# Tuning a minibinder against a cupin domain

The target is Cupin 2 conserved barrel domain protein, from Actinomycetes.

Target sequence: MLIVAKEADLRIGTGRTVRFEGEGYGSGISYFHVENEPGQGPDAHVHPYSETWVVLAGTAHMRTADGETLAHAGDVVVVGPDTAHAFRAAGTETLRMMCIHASPRIQQEFLADDESERLAVAF

Starting binder sequence: QERVIEALRKGKLDIDFTQRLLENGDSYYFRFRAKDENGIINTYKMKISKKLYDYLKKHGPKNLSPEEFLEAYDRFN

Backbone model:
């Protein structure tokens, strides 16, 4: 079986973010492809599976319960299951990044503010 | 949590799934699933006051609409 999904059908919101959920296509993964302007990024959250980030352009400032880093174009960053995390586009360039979820279905739980502050993952 | 409350007021989150009250030490939480404006179903957790927790425990074993939750939040949180 071969399925082709068109970008126009995967784009969400008013920006250029692409969401792919593999469940509808017989794929074992899901992902977001993000294009974030400096300072943009998600609130802190967790997944019951690992997530792999591949930075394609720009710089990501990543905070996780297990560490904090800057990731540059070409870098690959992995967080394990149930590891709280958030990121922001850093510097002056647009961040372009693949956020690959090890699941055919996206599952996200956003933290309470006090939790994200205690874990040092709040921006 | 201010972002979650703002999203509920603006109709950008649609609470239509499981809702739970949680207690952890001296902290109280309202945990719920909601569909965001992009159609993604996420789980949210909000710290709430003991006053609001006690009210919801007595008066709301059923799932609340966003309006019902916001009314209780404004009165008791």
């Amino acid at each position: 079986m071969l399925i082709v999904a068109k970008e126009a059908d995967l784009r969400i919101g008013t920006g250029r973010t692409v969401r792919f959920e593999g469940e509808g296509y017989g794929s074992g993964i899901s992902y977001f492809h993000v294009e974030n302007e400096p300072g943009q990024g998600p609130d802190a959250h967790v997944h019951p599976y690992s997530e792999t980030w591949v930075v394609l352009a720009g710089t990501a400032h990543m905070r996780t319960a297990d560490g904090e880093t800057l990731a540059h174009a070409g870098d690959v960053v992995v967080v394990g299951p149930d590891t709280a995390h958030a990121f922001r586009a850093a510097g002056t360039e647009t961040l372009r990044m693949m956020c690959i979820h090890a699941s055919p279905r996206i599952q996200q739980e956003f933290l309470a503010d006090d939790e994200s502050e205690r874990l040092a993952v709040a921006f | 949590q201010e972002r979650v409350i703002e999203a509920l007021r603006k109709g950008k989150l649609d609470i239509d799934f499981t809702q739970r009250l949680l207690e952890n030490g001296d902290s109280y939480y309202f945990r719920f699933r909601a569909k965001d404006e992009n159609g993604i179903i996420n789980t949210y957790k909000m710290k709430i006051s003991k006053k609001l927790y006690d009210y919801l425990k007595k008066h709301g074993p059923k799932n609340l609409s966003p309006e019902e939750f916001l009314e209780a939040y404004d009165r008791f949180n």

Every structure and outcome here is a computational prediction, with no measurement of binding behind it.

## Gly39Lys and Ile40Lys

On the binder's fourth strand, Gly39 grazes target Arg19, while Ile40 rests against target Arg19 and Phe32. What happens when both become lysine?

Predicted affinity decreases sharply, and the mutant has no reliable bound position. Positive charges beside Arg19 probably repel it. The starting design remains the baseline.

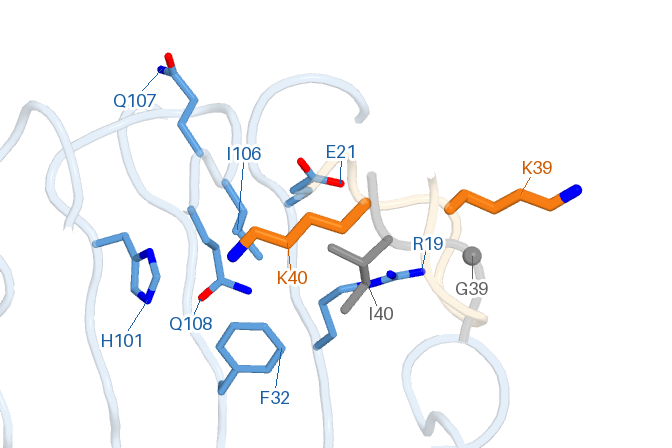
Gly39Lys and Ile40Lys overlaid on the baseline pose near target Arg19 and Phe32, with old side chains gray, new ones orange and target residues blue. Throughout, dashed lines are the polar contacts of just the one model drawn; the text counts only contacts that most of the models share.

## Gln1Ser and Ile40Phe

The backbone of binder Gln1 hydrogen-bonds to target Asp113. How does serine fare there, together with phenylalanine in place of Ile40 beside target Arg19 and Phe32?

The modelled interface improves, making this the baseline. Ser1 keeps the backbone bond, and Phe40 lies against target Ile12 and Arg19, whose aliphatic portions may suit a broad ring. Binder Lys45 also gains a salt bridge to target Glu109, while binder Asn38 leaves Ile12.

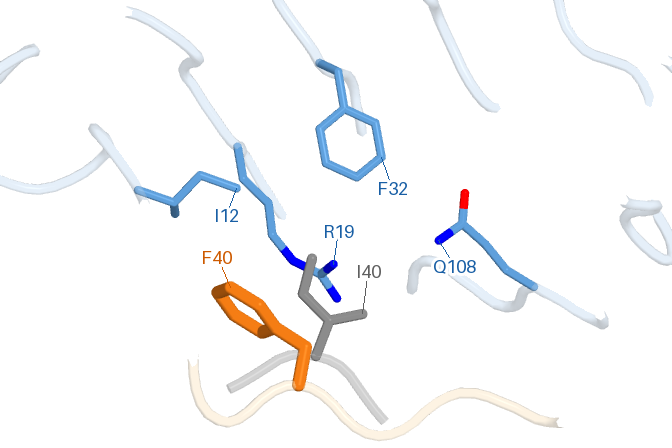
Ile40Phe among target Ile12, Arg19, Phe32 and Gln108.

## Phe40Asp and Asn42Tyr

Binder Phe40 covers target Ile12 and Arg19, and nearby Asn42 hydrogen-bonds to target Gln108 and touches Phe110. Do aspartate and tyrosine suit these sites?

The pair is expected to hurt badly, leaving no dependable pose. Aspartate could in principle pair with Arg19, but it gives up nonpolar surface that may matter more.

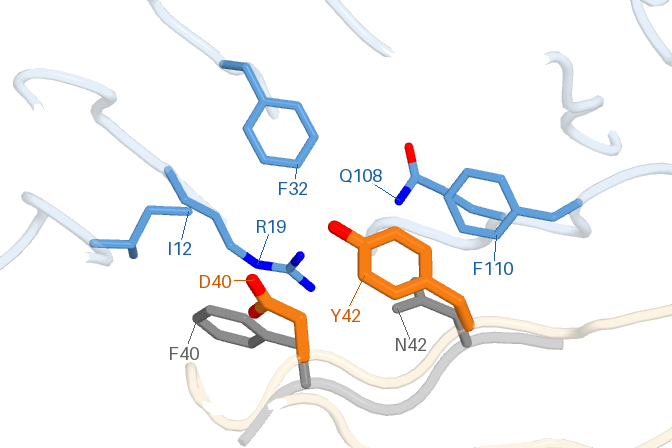
Phe40Asp and Asn42Tyr overlaid on the baseline pose near target Ile12, Arg19, Gln108 and Phe110.

## Asn42Ser and Lys47Asp

Along the binder's fourth strand, Asn42 meets target Gln108 and Phe110, and Lys47 leans on target Asp114. What follows from shortening one and reversing the other's charge?

Predicted binding falls steeply, and no convincing complex forms. Asp47 would likely repel Asp114, and serine may be too short to reach Gln108.

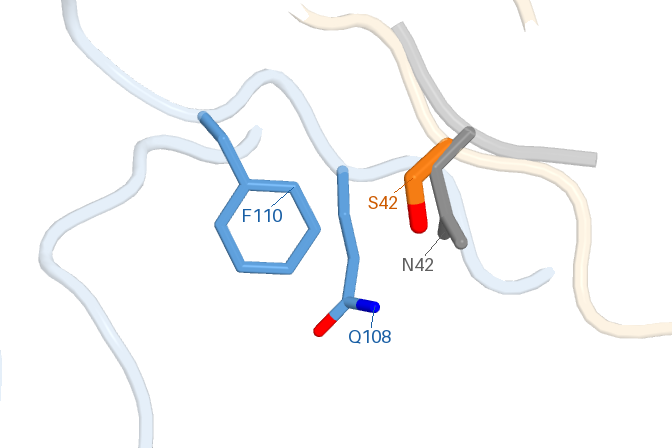
Asn42Ser overlaid on the baseline pose beside target Gln108 and Phe110.

## Ser1Thr, Arg3Leu and Arg31His

Binder Ser1 bonds to target Asp113. Arg3, in the first helix, forms a salt bridge with target Asp43, as does third-strand Arg31 with target Glu109. How do threonine, leucine and histidine compare?

They are predicted to diminish binding greatly. Thr1 keeps the backbone bond, but Leu3 has no lasting contact and His31 offers Glu109 only a hydrogen bond. The lost charge pairing is the likely cause.

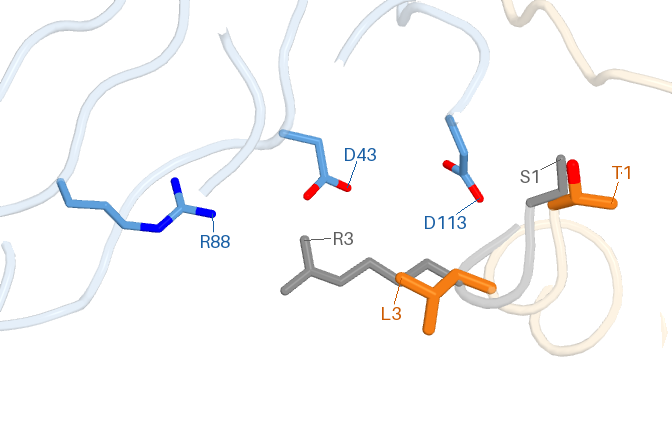
Ser1Thr and Arg3Leu with target Asp43, Arg88 and Asp113.

## Lys47Asn and Lys62Glu

Binder Lys47 lies against target Asp114, while Lys62 sits in a loop without a regular target partner. What do asparagine and glutamate change?

Predicted affinity holds about level, so the baseline stays. Asn47 hydrogen-bonds to the backbone of target Asp113 and Asp114 and to the Asp114 side chain, which binder Ser27 now bonds to as well. Binder Lys45 loses its bridge to target Glu109, perhaps offsetting these gains.

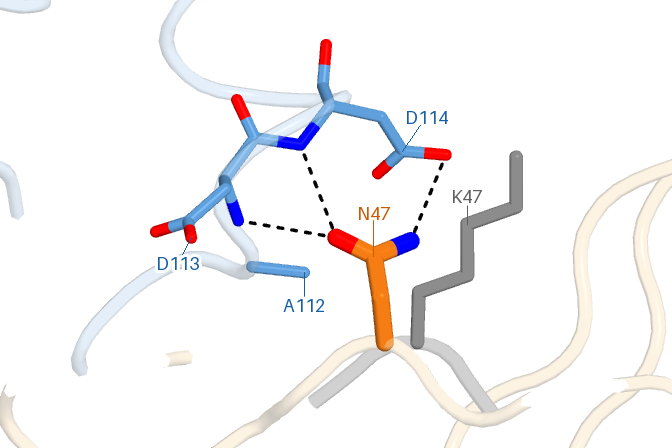
Lys47Asn beside target Ala112, Asp113 and Asp114.

## Arg3Trp and Tyr44Glu

Binder Arg3 pairs with target Asp43, and fourth-strand Tyr44 presses against target Phe110. What if the first turns aromatic and the second acidic?

The modelled interface deteriorates severely, and the binder's placement becomes uncertain. Tryptophan cannot form a salt bridge and glutamate is a poor partner for a phenyl ring, so either could be responsible.

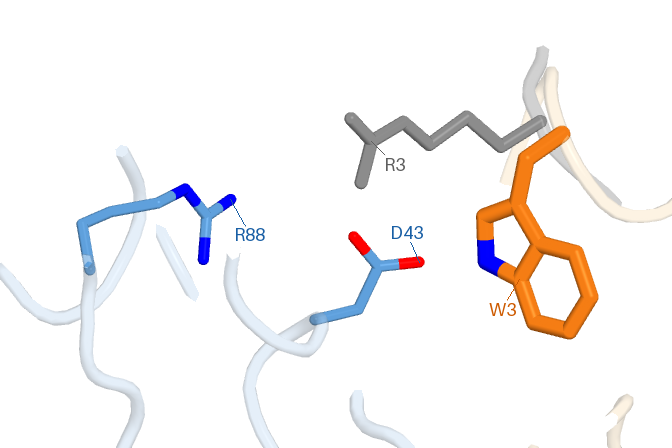
Arg3Trp overlaid on the baseline pose near target Asp43 and Arg88.

## Glu23Gln, Thr43Ile and Lys47Asn

Binder Thr43 pairs backbone to backbone with target Gln108 and Phe110 and touches Glu109. Lys47 meets target Asp114, and second-strand Glu23 has no stable contact. How does replacing all three turn out?

Predicted affinity increases, and the mutant becomes the baseline. Ile43 keeps threonine's contacts, and Gln23 stays unengaged. Asn47 and Ser27 make the hydrogen bonds seen earlier, this time with the bridge from binder Lys45 to Glu109 intact. Isoleucine may steady the strand or fit Glu109 more snugly, although its effect is not isolated.

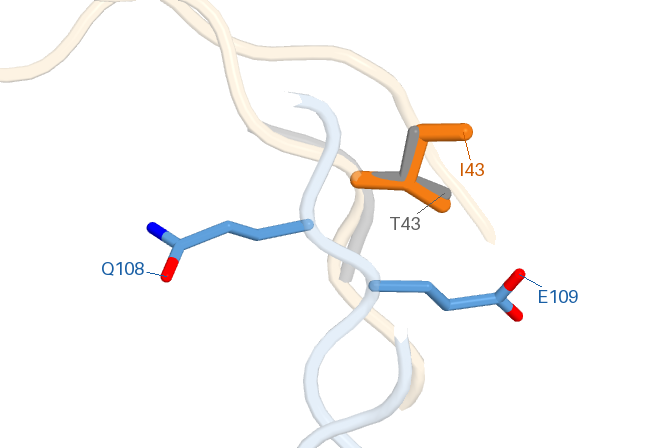
Thr43Ile beside target Gln108 and Glu109.

## Pro66Thr and Phe76Tyr

Pro66 and Phe76 belong to the binder's third helix, and neither consistently touches the target. Do substitutions there matter?

Together they are expected to help, and both join the baseline. Neither new residue engages the target, so the contacts do not explain the gain.

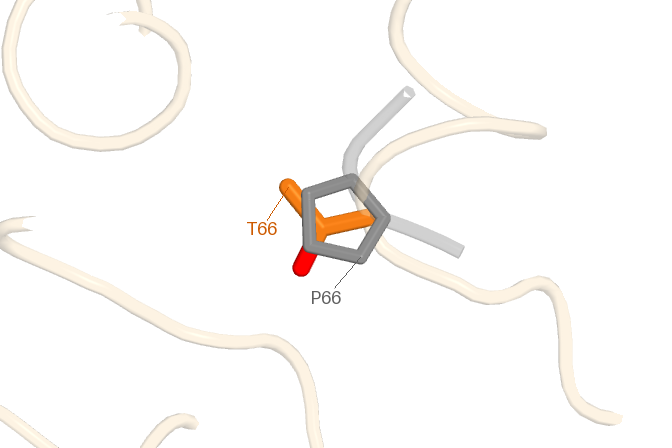
Pro66Thr, with no target residue close enough to draw.

## Asn42Tyr, Ile43Val and Lys45Gly

Binder Asn42 and Ile43 run along target Gln108 to Phe110. Lys45 bridges to target Glu109 and Glu115, lies against Ala112, and pairs with the backbone of Phe110 and Ala112. What do tyrosine, valine and glycine do here?

Predicted affinity decreases. Tyr42 touches Gln108 and Phe110 and hydrogen-bonds to target Arg19, Val43 keeps isoleucine's contacts, and binder Arg31 picks up a bridge to Glu115. Gly45, however, retains only the backbone pairing with Phe110, a loss that probably outweighs the additions.

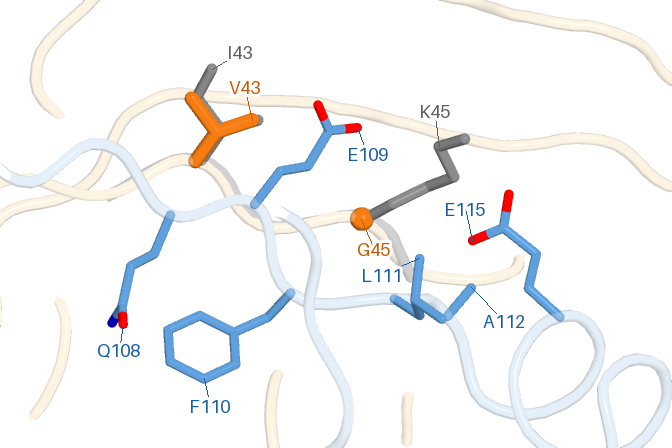
Lys45Gly and Ile43Val along target Gln108 to Ala112 and Glu115.

## Phe40Ile and Ile43Glu

Binder Phe40 sits on target Ile12 and Arg19, and Ile43 on target Glu109. What comes of restoring isoleucine at 40 while placing glutamate at 43?

This combination is predicted to diminish binding, although both positions keep their partners. Glu43 may be uncomfortable against the like-charged Glu109, and isoleucine may cover its patch less fully than phenylalanine.

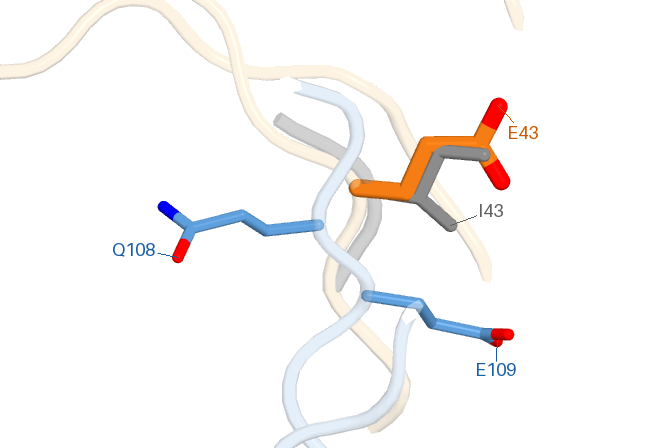
Ile43Glu next to target Gln108 and Glu109.

## Lys10Glu and Asp14Thr

Lys10 in the binder's first helix and Asp14 in its first strand have no persistent target contacts. Does altering their charges register?

Modelled binding is essentially unchanged, and neither substitution is kept. The new residues also stay off the target, which probably explains the tolerance.

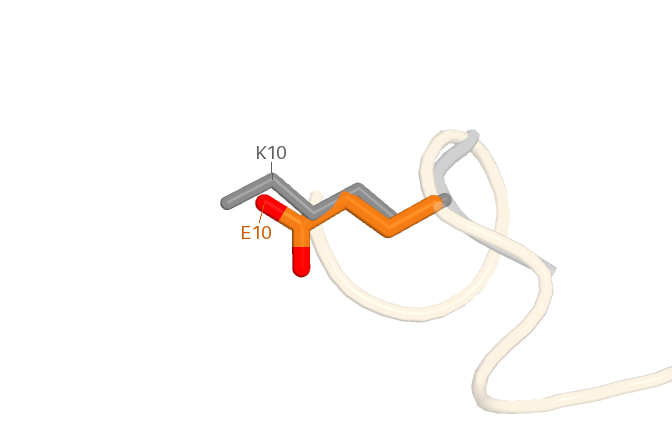
Lys10Glu, with no target residue within drawing range.

## Asn42Ile and Ile43Glu

Binder Asn42 hydrogen-bonds to target Gln108, and Ile43 rests on target Glu109. What if the polar residue becomes nonpolar and its neighbor acidic?

A large drop in predicted affinity follows, with no trustworthy pose. Isoleucine's side chain cannot make the hydrogen bond, which may compound repulsion between Glu43 and Glu109.

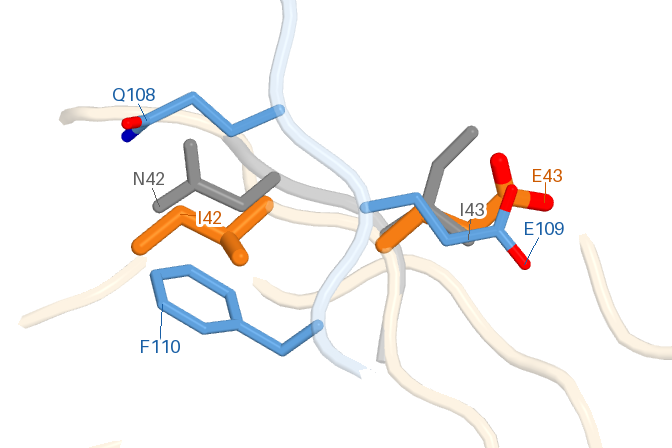
Asn42Ile and Ile43Glu overlaid on the baseline pose along target Gln108, Glu109 and Phe110.

## Arg3Met and Asn24His

Binder Arg3 bridges to target Asp43, while second-strand Asn24 only brushes target Arg118. How do methionine and histidine perform?

They are expected to hurt considerably, and the binder finds no settled position. Methionine is long but uncharged, so the missing salt bridge is again a suspect, though histidine may contribute.

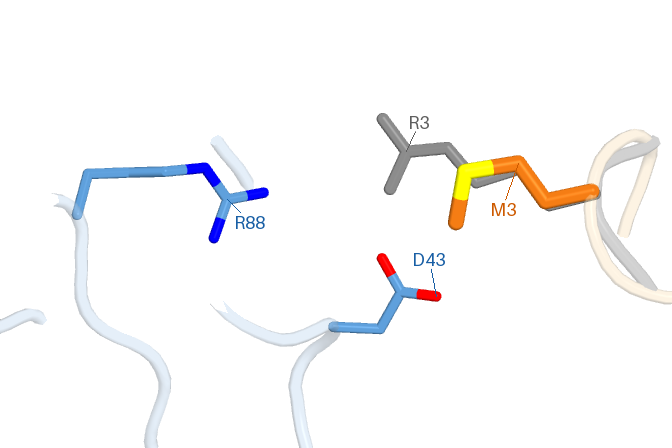
Arg3Met overlaid on the baseline pose near target Asp43 and Arg88.

## Asp26Ser, Met46Val and Lys51Glu

Binder Met46 skims target Ala112 from the fourth strand, while loop residue Asp26 and second-helix Lys51 make no sustained contact. What does changing this trio do?

Predicted affinity scarcely moves, and the baseline is retained. Val46 still skims Ala112 and the others remain unengaged, suggesting that these side chains contribute little. Binder Lys45 loses its backbone bond to Ala112 at no evident net cost.

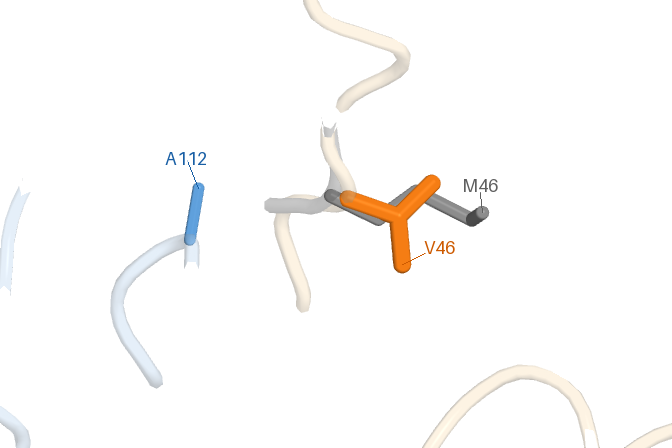
Met46Val near target Ala112.

## Tyr29Asp and Ile43His

Tyr29, on the binder's third strand, lies across target Ala112, Asp114 and Glu115 and hydrogen-bonds to Asp114. Ile43 touches target Glu109. Are aspartate and histidine a match for these surfaces?

The modelled interface deteriorates drastically, with no credible docking. Asp29 would remove a ring and bring negative charge to an acidic patch, a plausible cause, while histidine may support the strand less well than isoleucine.

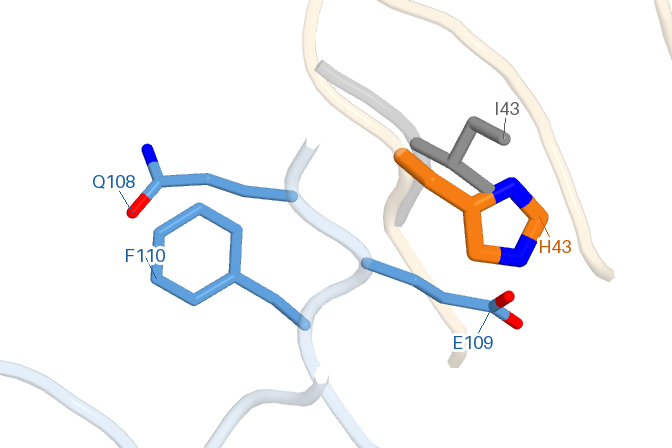
Ile43His overlaid on the baseline pose along target Gln108, Glu109 and Phe110.

## Arg31Leu and Asn47Asp

Binder Arg31 pairs with target Glu109, and Asn47 hydrogen-bonds to target Asp113 and Asp114. What results from leucine at 31 and aspartate, so like asparagine in shape, at 47?

Predicted binding plunges, and no clear pose emerges. Leucine forfeits the salt bridge, and aspartate exchanges a hydrogen-bond donor for a charge that likely repels Asp114.

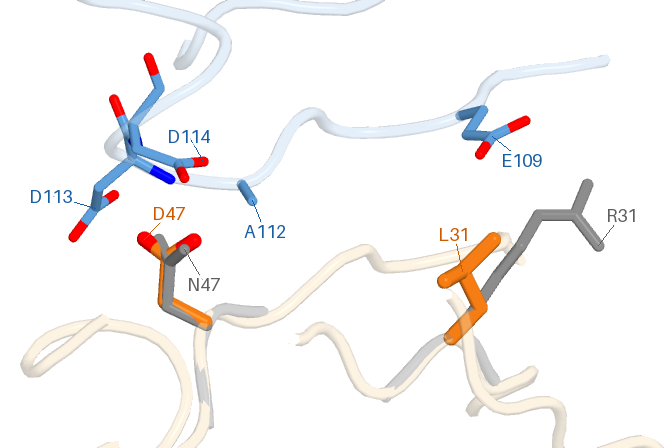
Arg31Leu and Asn47Asp overlaid on the baseline pose near target Glu109, Asp113 and Asp114.

## Ser1Gln, Phe40Arg and Tyr44Arg

Binder Ser1 bonds to target Asp113, Phe40 covers target Ile12 and Arg19, and Tyr44 meets target Phe110. What happens when glutamine returns and both rings become arginine?

Predicted affinity decreases greatly, leaving the bound arrangement unresolved. Glutamine makes the same backbone bond in the starting design, so the arginines are the likelier cause: they replace aromatic packing, and Arg40 would face the positive Arg19.

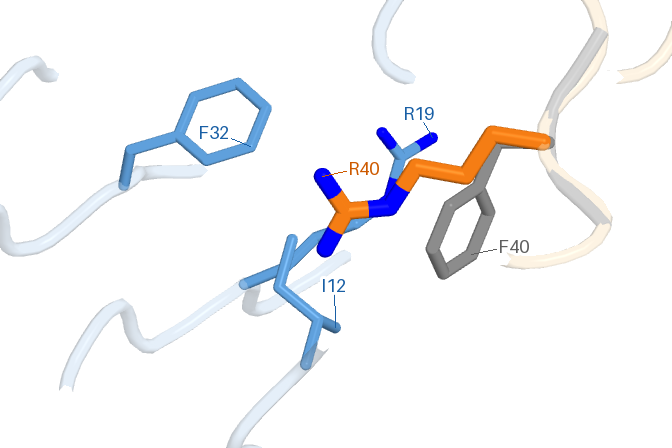
Phe40Arg overlaid on the baseline pose near target Ile12, Arg19 and Phe32.

## What the predictions favor

The best design is the baseline reached with Pro66Thr and Phe76Tyr, which also carries Gln1Ser, Glu23Gln, Ile40Phe, Thr43Ile and Lys47Asn. It is predicted to bind far better than the starting design, through a confidently modelled interface.

Final binder sequence: SERVIEALRKGKLDIDFTQRLLQNGDSYYFRFRAKDENGFINIYKMNISKKLYDYLKKHGPKNLSTEEFLEAYDRYN

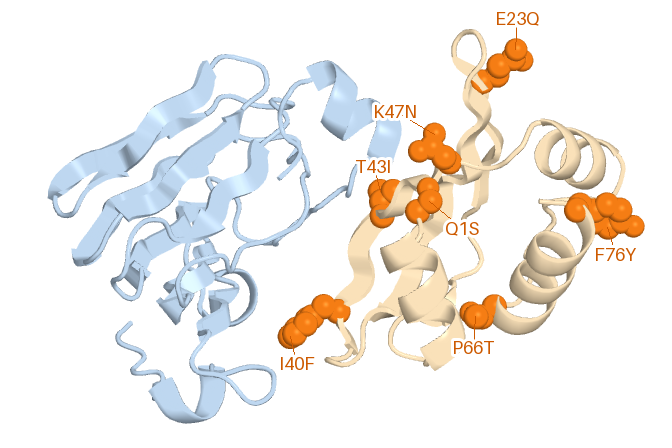
The whole final complex, with the target pale blue, the binder pale orange and side chains that differ from the start as orange spheres.

The predictions favor a binder strand whose backbone, at positions 43 and 45, pairs with target Gln108, Phe110 and Ala112. Because every mutant combines substitutions, the side-chain preferences are inferences.

Along that strand, the favored residues are a nonpolar ring at 40 for target Ile12 and Arg19, asparagine at 42 for target Gln108, a branched nonpolar residue at 43 for target Glu109, and an aromatic at 44 for target Phe110.

The target's acidic residues call for positive charges and hydrogen-bond donors. Binder Arg3 meets target Asp43, binder Arg31 and Lys45 between them serve target Glu109 and Glu115, and binder Ser27, Tyr29 and Asn47 surround target Asp114. Lysine also appears acceptable at 47, and position 1 keeps its backbone bond with varied side chains.

The predictions argue against acidic residues at binder positions 29, 43 and 47, charge of either sign at 40 and 44, and removing the positive side chains at 3, 31 and 45.